# A nanobody against a Treponema DUF4160 protein

The target is a DUF4160 domain-containing protein from Treponema, and the sequence shown may be a single domain of it.

Target sequence: MKLPKYYDFKVCGYYLYFTAKCIIEAFHVHASDSKLTEEGAAKFFVKENGGTEIQKKGVLSQKELKIIQKFIKENYKEMYKKWSALSDSGFFTGK

Starting nanobody (VHH): EVQLVESGGGLVQAGGSLRLSCVASGITSSDSVMAWYRQPPGNERDWVATIFLGITSYADSVKGRFTVSRDNAKNTLYLQMNSLEPEDTATYYCWDSSLQIWGQGTLVTVSS

A model of the two together, with the target as the first chain:
Amino acid sequence: MKLPKYYDFKVCGYYLYFTAKCIIEAFHVHASDSKLTEEGAAKFFVKENGGTEIQKKGVLSQKELKIIQKFIKENYKEMYKKWSALSDSGFFTGK
Amino acid sequence: EVQLVESGGGLVQAGGSLRLSCVASGITSSDSVMAWYRQPPGNERDWVATIFLGITSYADSVKGRFTVSRDNAKNTLYLQMNSLEPEDTATYYCWDSSLQIWGQGTLVTVSS
Repeated sequence: MKLPKYYDFKVCGYYLYFTAKCIIEAFHVHASDSKLTEEGAAKFFVKENGGTEIQKKGVLSQKELKIIQKFIKENYKEMYKKWSALSDSGFFTGK
Repeated sequence: EVQLVESGGGLVQAGGSLRLSCVASGITSSDSVMAWYRQPPGNERDWVATIFLGITSYADSVKGRFTVSRDNAKNTLYLQMNSLEPEDTATYYCWDSSLQIWGQGTLVTVSS
């Protein structure tokens, strides 16, 4: 699988990655295990303030989702730099 | 200036155990990600283990053998390494996401 990861480490047992194939989507984060499949992955759109909107929960528990949302809130500026190297789309506007 | 200082490395026989420590000399955030990495001689640095809000994650190569933990009161990150193999030979580094800094490393050599 050729999906770009935000980090080489896992958070809560999940890699955080994005898809570059859909260049019109806003800044987002997928969370999935080592298989990096969309079926079980959670997906978060990331707002300009670092807040997230969960598009899909995947197989993640509510506790895991909240922990990953907190990680994104603390690190989204660095993650956005990695996102913007492969995508022209910006932050999620909440609509 | 905040520094991360690793210790506990050394020479150990295969099958043995070691406990590494990483002490922060200044202010750390309890909400930061802390991680262990290792760099085998002549190779790239590889991720080993991560702890965030008490939740641990491990690289497949060390899962079940290594345990990461963090004592926020002591500003210390630990790595307990059991069932060591020669392939675990590396310089081990700690890393903190909020500070964006690395430690100096501690050498672990696993013989035979």

The site on the target combines a loop from Asp8 to Gly13, the strand residue Tyr15, and a helical surface bearing Ile67, Lys70, Phe71, Glu74, Asn75 and Glu78. Numbering runs sequentially along each chain, without an antibody scheme.

All structures and binding effects here are inferred by computation, not observed in experiments. Each trial edits the current lead, initially the starting nanobody, and is compared with it. Edited residues belong to the nanobody, and the partners they touch belong to the target.

## CDR1 and CDR2 against the loop and helices

Asp31 in CDR1 rests against the target's Lys70 and forms a salt bridge with it, close to the like-charged Glu74. What does D31E do?

Prediction: Affinity is expected to stay about the same, so the edit is not kept. Glutamate retains both the salt bridge and the nearby negative charge, probably leaving the balance of attraction and repulsion intact.

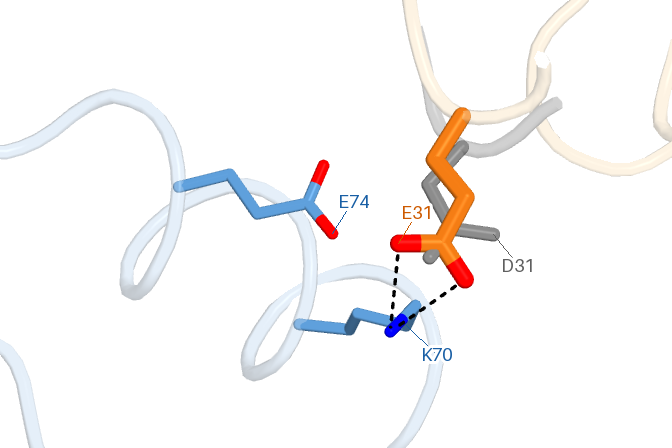
D31E beside Lys70 and Glu74, with the old side chain gray, the new one orange and target residues blue. The close-ups each come from a single predicted structure, whose polar contacts are dashed; the text goes by what most predictions agree on, which may be fewer bonds.

Phe52 in CDR2 lies against the target's Val11, Ile67 and Phe71, while Ser97 in CDR3 grazes Asn75. How does F52R + S97H fare?

Prediction: The pair is computed to be unfavorable and is dropped. No reliable binding arrangement emerges. A charged arginine may suit this hydrophobic patch poorly, though the histidine could also contribute.

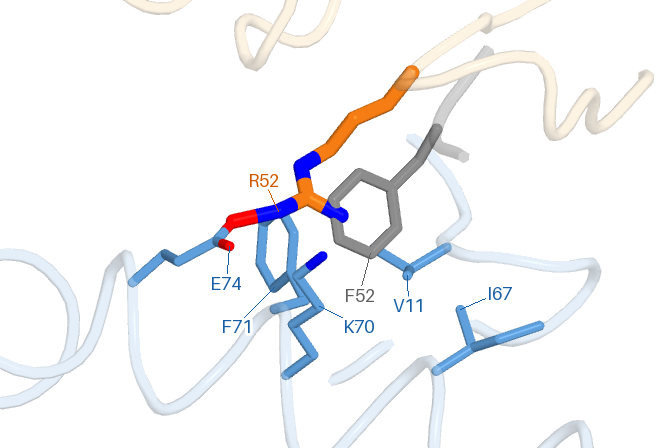
F52R with target residues Val11, Ile67, Lys70, Phe71 and Glu74.

In CDR2, Thr50 touches the target's Phe9, and Ser57 contacts Lys10 while hydrogen-bonding to the Gly13 backbone. What follows from T50P + S57R?

Prediction: These edits are predicted to destabilize the complex greatly, leaving its geometry uncertain, and are discarded. Proline may distort the nanobody's strand, and arginine brings positive charge near Lys10, but their effects cannot be separated.

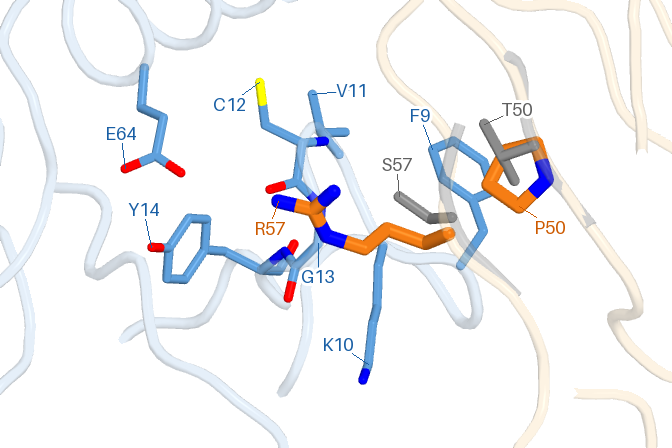
T50P + S57R laid onto the earlier design's pose, beside the target's Phe9 to Tyr14 and Glu64.

D31S + F52H replaces both the salt-bridge partner of Lys70 and the ring against Val11, Ile67 and Phe71. How does the complex respond?

Prediction: By the model, this variant is less likely to bind, and it is set aside. It has no dependable placement on the target. Giving up a charge pair and some hydrophobic surface together may be too costly.

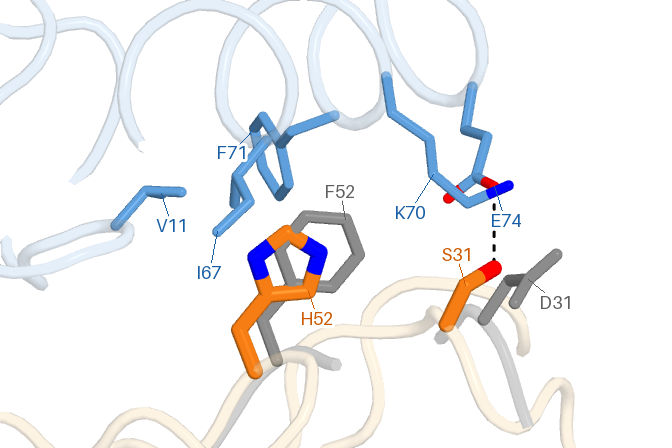
D31S + F52H with target residues Val11, Ile67, Lys70, Phe71 and Glu74.

What happens with T50S + F52H, which pairs the same substitution at the hydrophobic patch with a smaller side chain against Phe9?

Prediction: The combination is computed to be roughly neutral and is not kept. The nanobody shifts: Ser50 still meets Phe9, while His52 touches Val11 and Cys12 and hydrogen-bonds to the Cys12 backbone. The nanobody's Leu53 moves from Lys70 to Ile67, and its Ser97 reaches Phe71. Histidine can apparently be accommodated when new contacts offset lost ones.

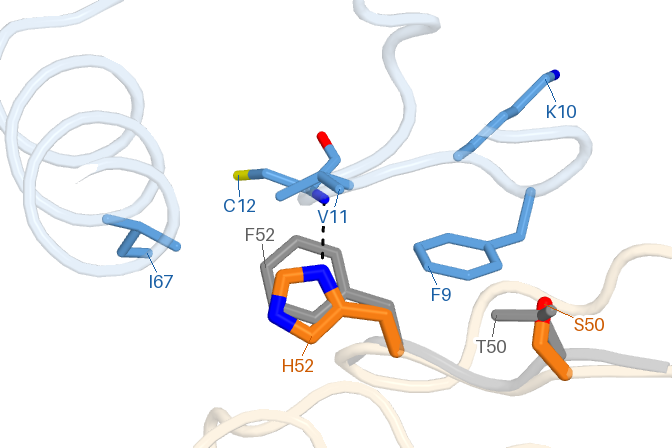
T50S + F52H near Phe9, Val11, Cys12 and Ile67, with the old binder laid onto the new pose.

Ser57 lies against the target's Lys10 and bonds to the Gly13 backbone. What is the effect of S57A?

Prediction: This edit is expected to reduce affinity and is dropped. The binding geometry becomes uncertain. Alanine probably loses the hydroxyl's hydrogen bond to the loop without offering anything in exchange.

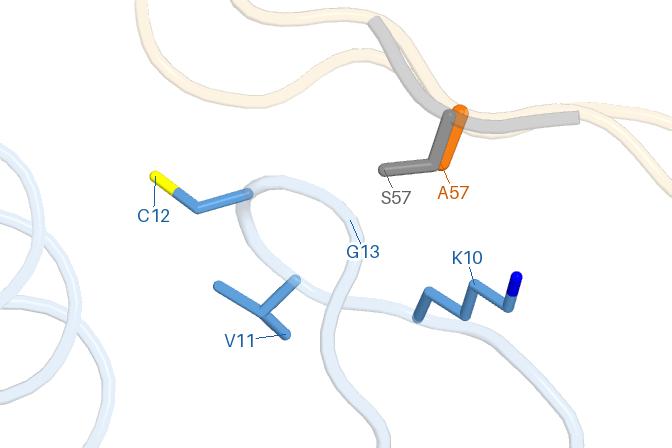
S57A beside the target's Lys10, Val11, Cys12 and Gly13.

Thr50 meets Phe9, and Leu53 in CDR2 leans on Lys70. What comes of enlarging both with T50M + L53Y?

Prediction: The model finds the pair unfavorable, so the current lead stands. No trustworthy pose results. Crowding is plausible, although either edit could be responsible.

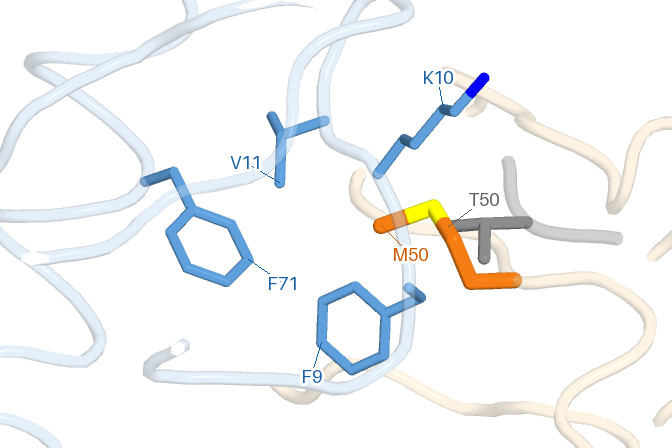
T50M with target residues Phe9, Lys10, Val11 and Phe71.

In CDR1, Asp31 sits between Lys70 and Glu74, and Val33 touches Phe9 and Phe71. How does D31L + V33T compare?

Prediction: It is predicted to stabilize the complex and becomes the current lead. Leu31 lies against Glu74, and Thr33 keeps both aromatic partners. The nanobody's Ser57 gains a hydrogen bond to the Lys10 backbone, while its Phe52 leaves Val11. Relief from repulsion with Glu74 may outweigh the lost salt bridge, but neither edit is tested alone.

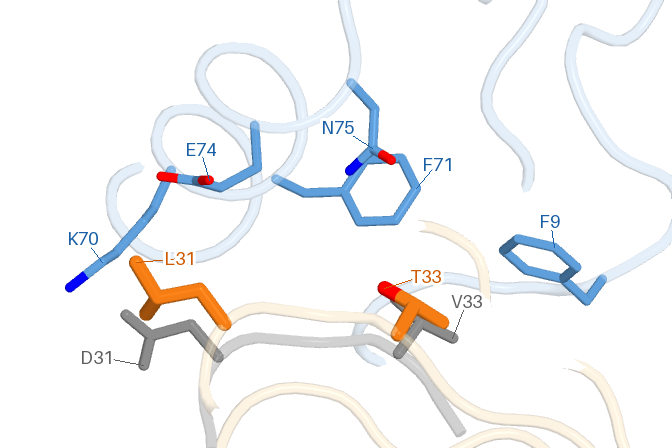
D31L + V33T with target residues Phe9, Lys70, Phe71, Glu74 and Asn75.

Ile55 in CDR2 touches Cys12 and Ile67, and Ser57 now bonds to the backbone at Lys10 and Gly13. What do the rings of I55Y + S57F do?

Prediction: Little change in affinity is expected, and the pair is not kept. Tyr55 meets Ile67 and hydrogen-bonds to Lys70, while Phe57 covers Val11 and Cys12. The nanobody's Thr33 and Ser97 gain hydrogen bonds to Asn75. These gains seem to balance the serine's lost bonds and some lost packing elsewhere.

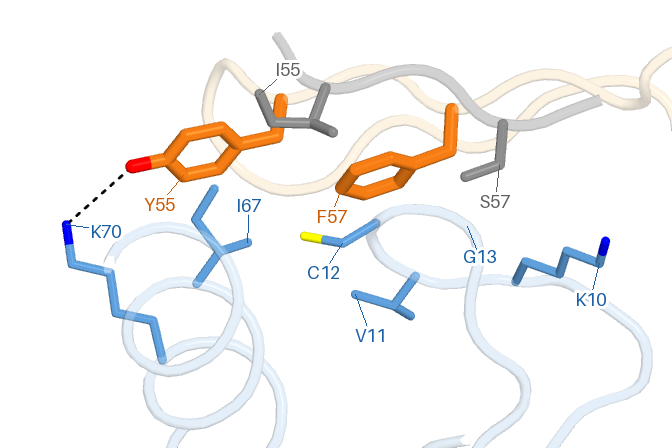
I55Y + S57F beside the target's Lys10 to Gly13, Ile67 and Lys70.

## CDR3 and the rim of the site

Gln100 in CDR3 only brushes the target's Glu78. What does Q100K change?

Prediction: The variant is about as likely to bind as the current lead, by the model, and is not adopted. Lys100 forms a salt bridge with Glu78, but such a pair may be worth little if water competes for both charges.

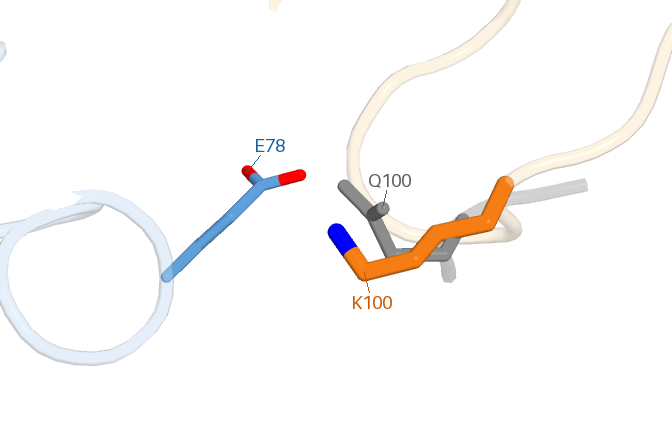
Q100K beside the target's Glu78.

Trp95 in CDR3 rests against Phe9, and Ser97 is just within reach of Asn75. How does W95I + S97E fare?

Prediction: It is computed to be strongly unfavorable and is discarded. The nanobody has no clear placement. Isoleucine removes a broad aromatic surface from Phe9, and glutamate adds negative charge near an acidic stretch of helix; either or both could matter.

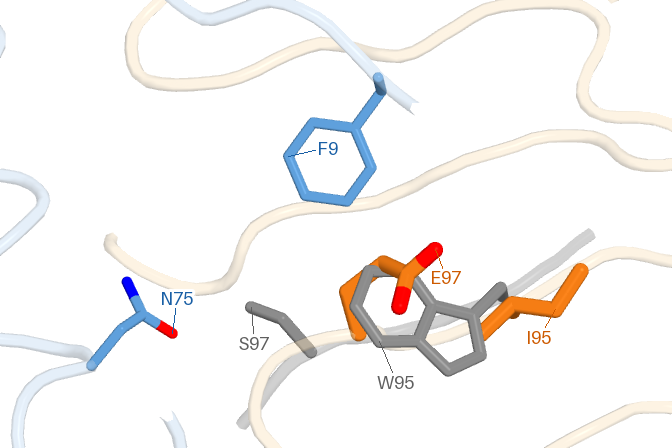
W95I + S97E with target residues Phe9 and Asn75.

Back in CDR1, Leu31 touches the target's Glu74. What is the effect of the polar replacement L31N?

Prediction: Stability is predicted to be essentially unchanged, and leucine stays. Asn31 also lies against Glu74, suggesting that this position does not need a hydrophobic side chain.

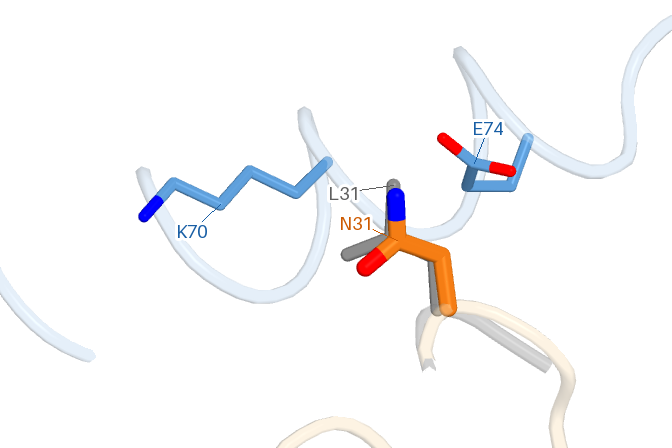
L31N beside the target's Lys70 and Glu74.

Ile55 sits against the target's Cys12 and Ile67. What happens when I55V shortens it by one carbon?

Prediction: The edit is expected to enhance affinity and joins the current lead. Val55 touches the same residues, so the contacts do not explain the gain.

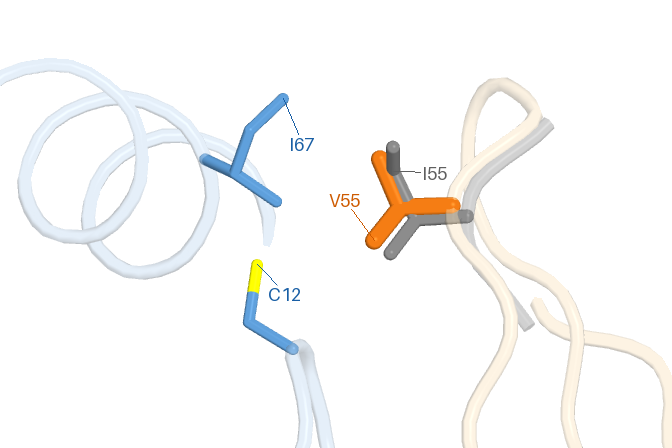
I55V with target residues Cys12 and Ile67.

Leu99 in CDR3 has no persistent contact with the target. What does L99K do?

Prediction: The change is computed to be about neutral and is not retained. Lysine finds no steady partner either, which probably explains the indifference.

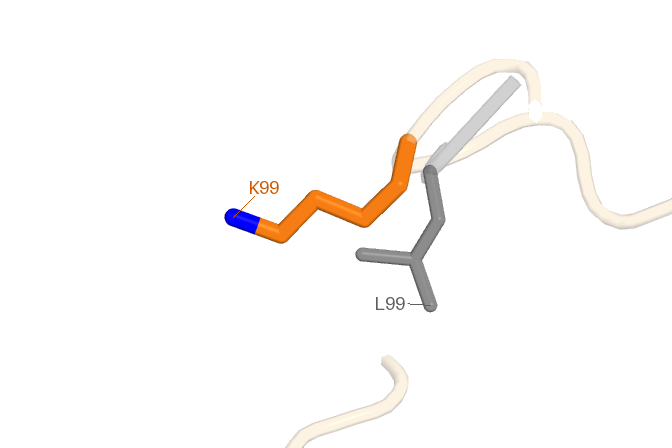
L99K, with no target residue close enough to be drawn.

## The CDR2 contacts and the edge near Glu78

In the current lead, Phe52 lies against Ile67, Lys70 and Phe71, and Ser57 bonds to the backbone of Lys10, Cys12 and Gly13. What follows from F52I + S57L?

Prediction: By the model, the variant is far less likely to bind, and it is dropped. No convincing pose is found. Losing the ring and the hydroxyl together may weaken the hold on both helix and loop.

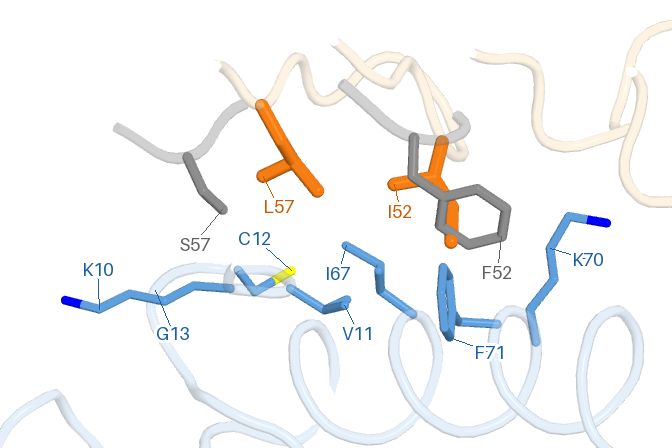
F52I + S57L beside the target's Lys10 to Gly13, Ile67, Lys70 and Phe71.

Thr56 in CDR2 makes no lasting target contact, and Gln100 skims Glu78. How does T56P + Q100K compare?

Prediction: This pair is computed to be favorable, and both edits are carried forward. Lys100 forms its salt bridge with Glu78, while Pro56 stays clear of the target. The nanobody's Leu31 gains Lys70, Val55 leaves Ile67, and Ser57 loses its bond to the Lys10 backbone. Since Q100K alone is neutral on an earlier lead, proline may help by stiffening CDR2, though it is never tested separately.

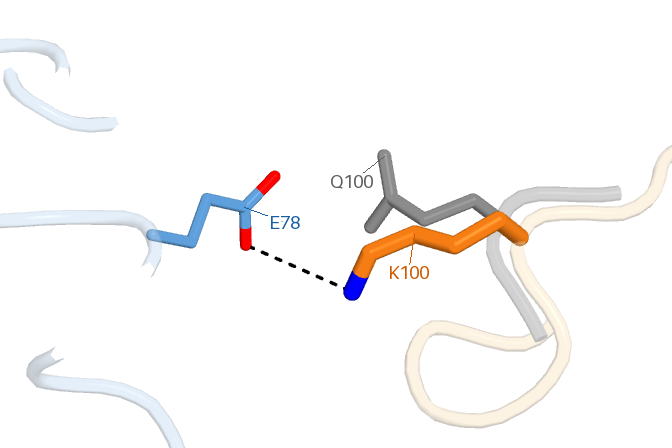
The Q100K edit of this pair, beside the target's Glu78.

Phe52 contacts Ile67, Lys70 and Phe71, while Tyr58 in CDR2 lightly touches Lys10. What comes of F52L + Y58L?

Prediction: The edits are predicted to destabilize the complex and are not kept. Leu52 holds Ile67 and Phe71 but loses Lys70, and Leu58 remains marginal. The nanobody's Leu31 and Leu53 also leave Lys70, and Thr33 leaves Phe9. Looser packing is a plausible cause, even though Leu53 picks up Ile67.

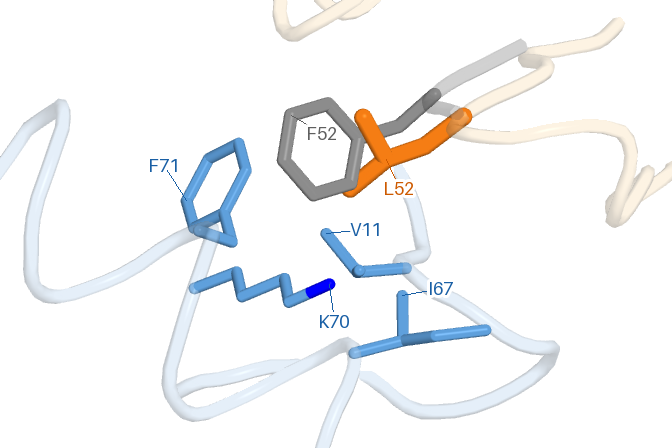
F52L with target residues Val11, Ile67, Lys70 and Phe71.

Ser97 grazes Asn75, and Lys100 pairs with Glu78. What does S97L + K100D do?

Prediction: Affinity is expected to remain similar, so the current lead is retained. Leu97 reaches Phe71, while Asp100 has no steady partner. The new hydrophobic contact may offset the lost salt bridge, or both may matter little.

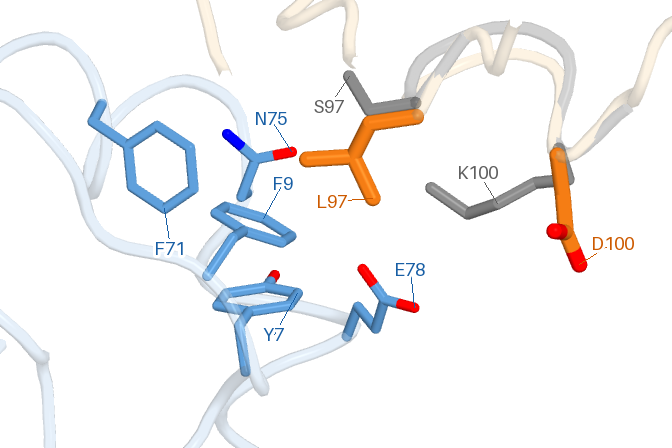
S97L + K100D with target residues Tyr7, Phe9, Phe71, Asn75 and Glu78.

## The interface as a whole

The best design carries D31L + V33T + I55V + T56P + Q100K. It is predicted to be far more likely to bind than the starting nanobody, with moderate confidence in the modelled interface.

Final sequence: EVQLVESGGGLVQAGGSLRLSCVASGITSSLSTMAWYRQPPGNERDWVATIFLGVPSYADSVKGRFTVSRDNAKNTLYLQMNSLEPEDTATYYCWDSSLKIWGQGTLVTVSS

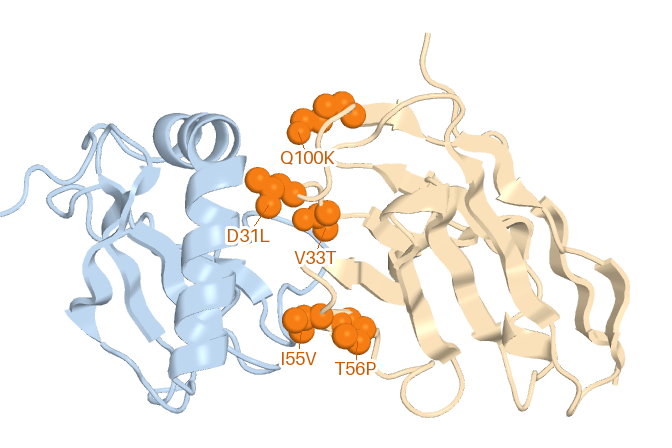
The whole final complex, with the target pale blue, the binder pale orange and side chains that differ from the start as orange spheres.

The predictions favor a binder that surrounds the target's Phe9, here with Thr33, Trp47, Thr50 and Trp95, and sets Phe52 against Ile67, Lys70 and Phe71. Along the target's loop, they favor Ser57 for backbone hydrogen bonds and a compact Val55 against Cys12, in a design with proline at 56. Histidine at 52 and phenylalanine at 57 are tolerated only in particular pairs with rearranged contacts. In the framework, the nanobody's Tyr37 hydrogen-bonds to Asp8 and its Asp60 forms a salt bridge with Lys10, though neither is varied.

At the rim, the predictions lean toward an uncharged residue at 31, beside the target's Glu74. Lysine at 100 complements Glu78 but appears optional. They argue against alanine at 57 and, less firmly because the edits come in pairs, against arginine or aliphatic residues at 52, proline or methionine at 50, and giving up Trp95.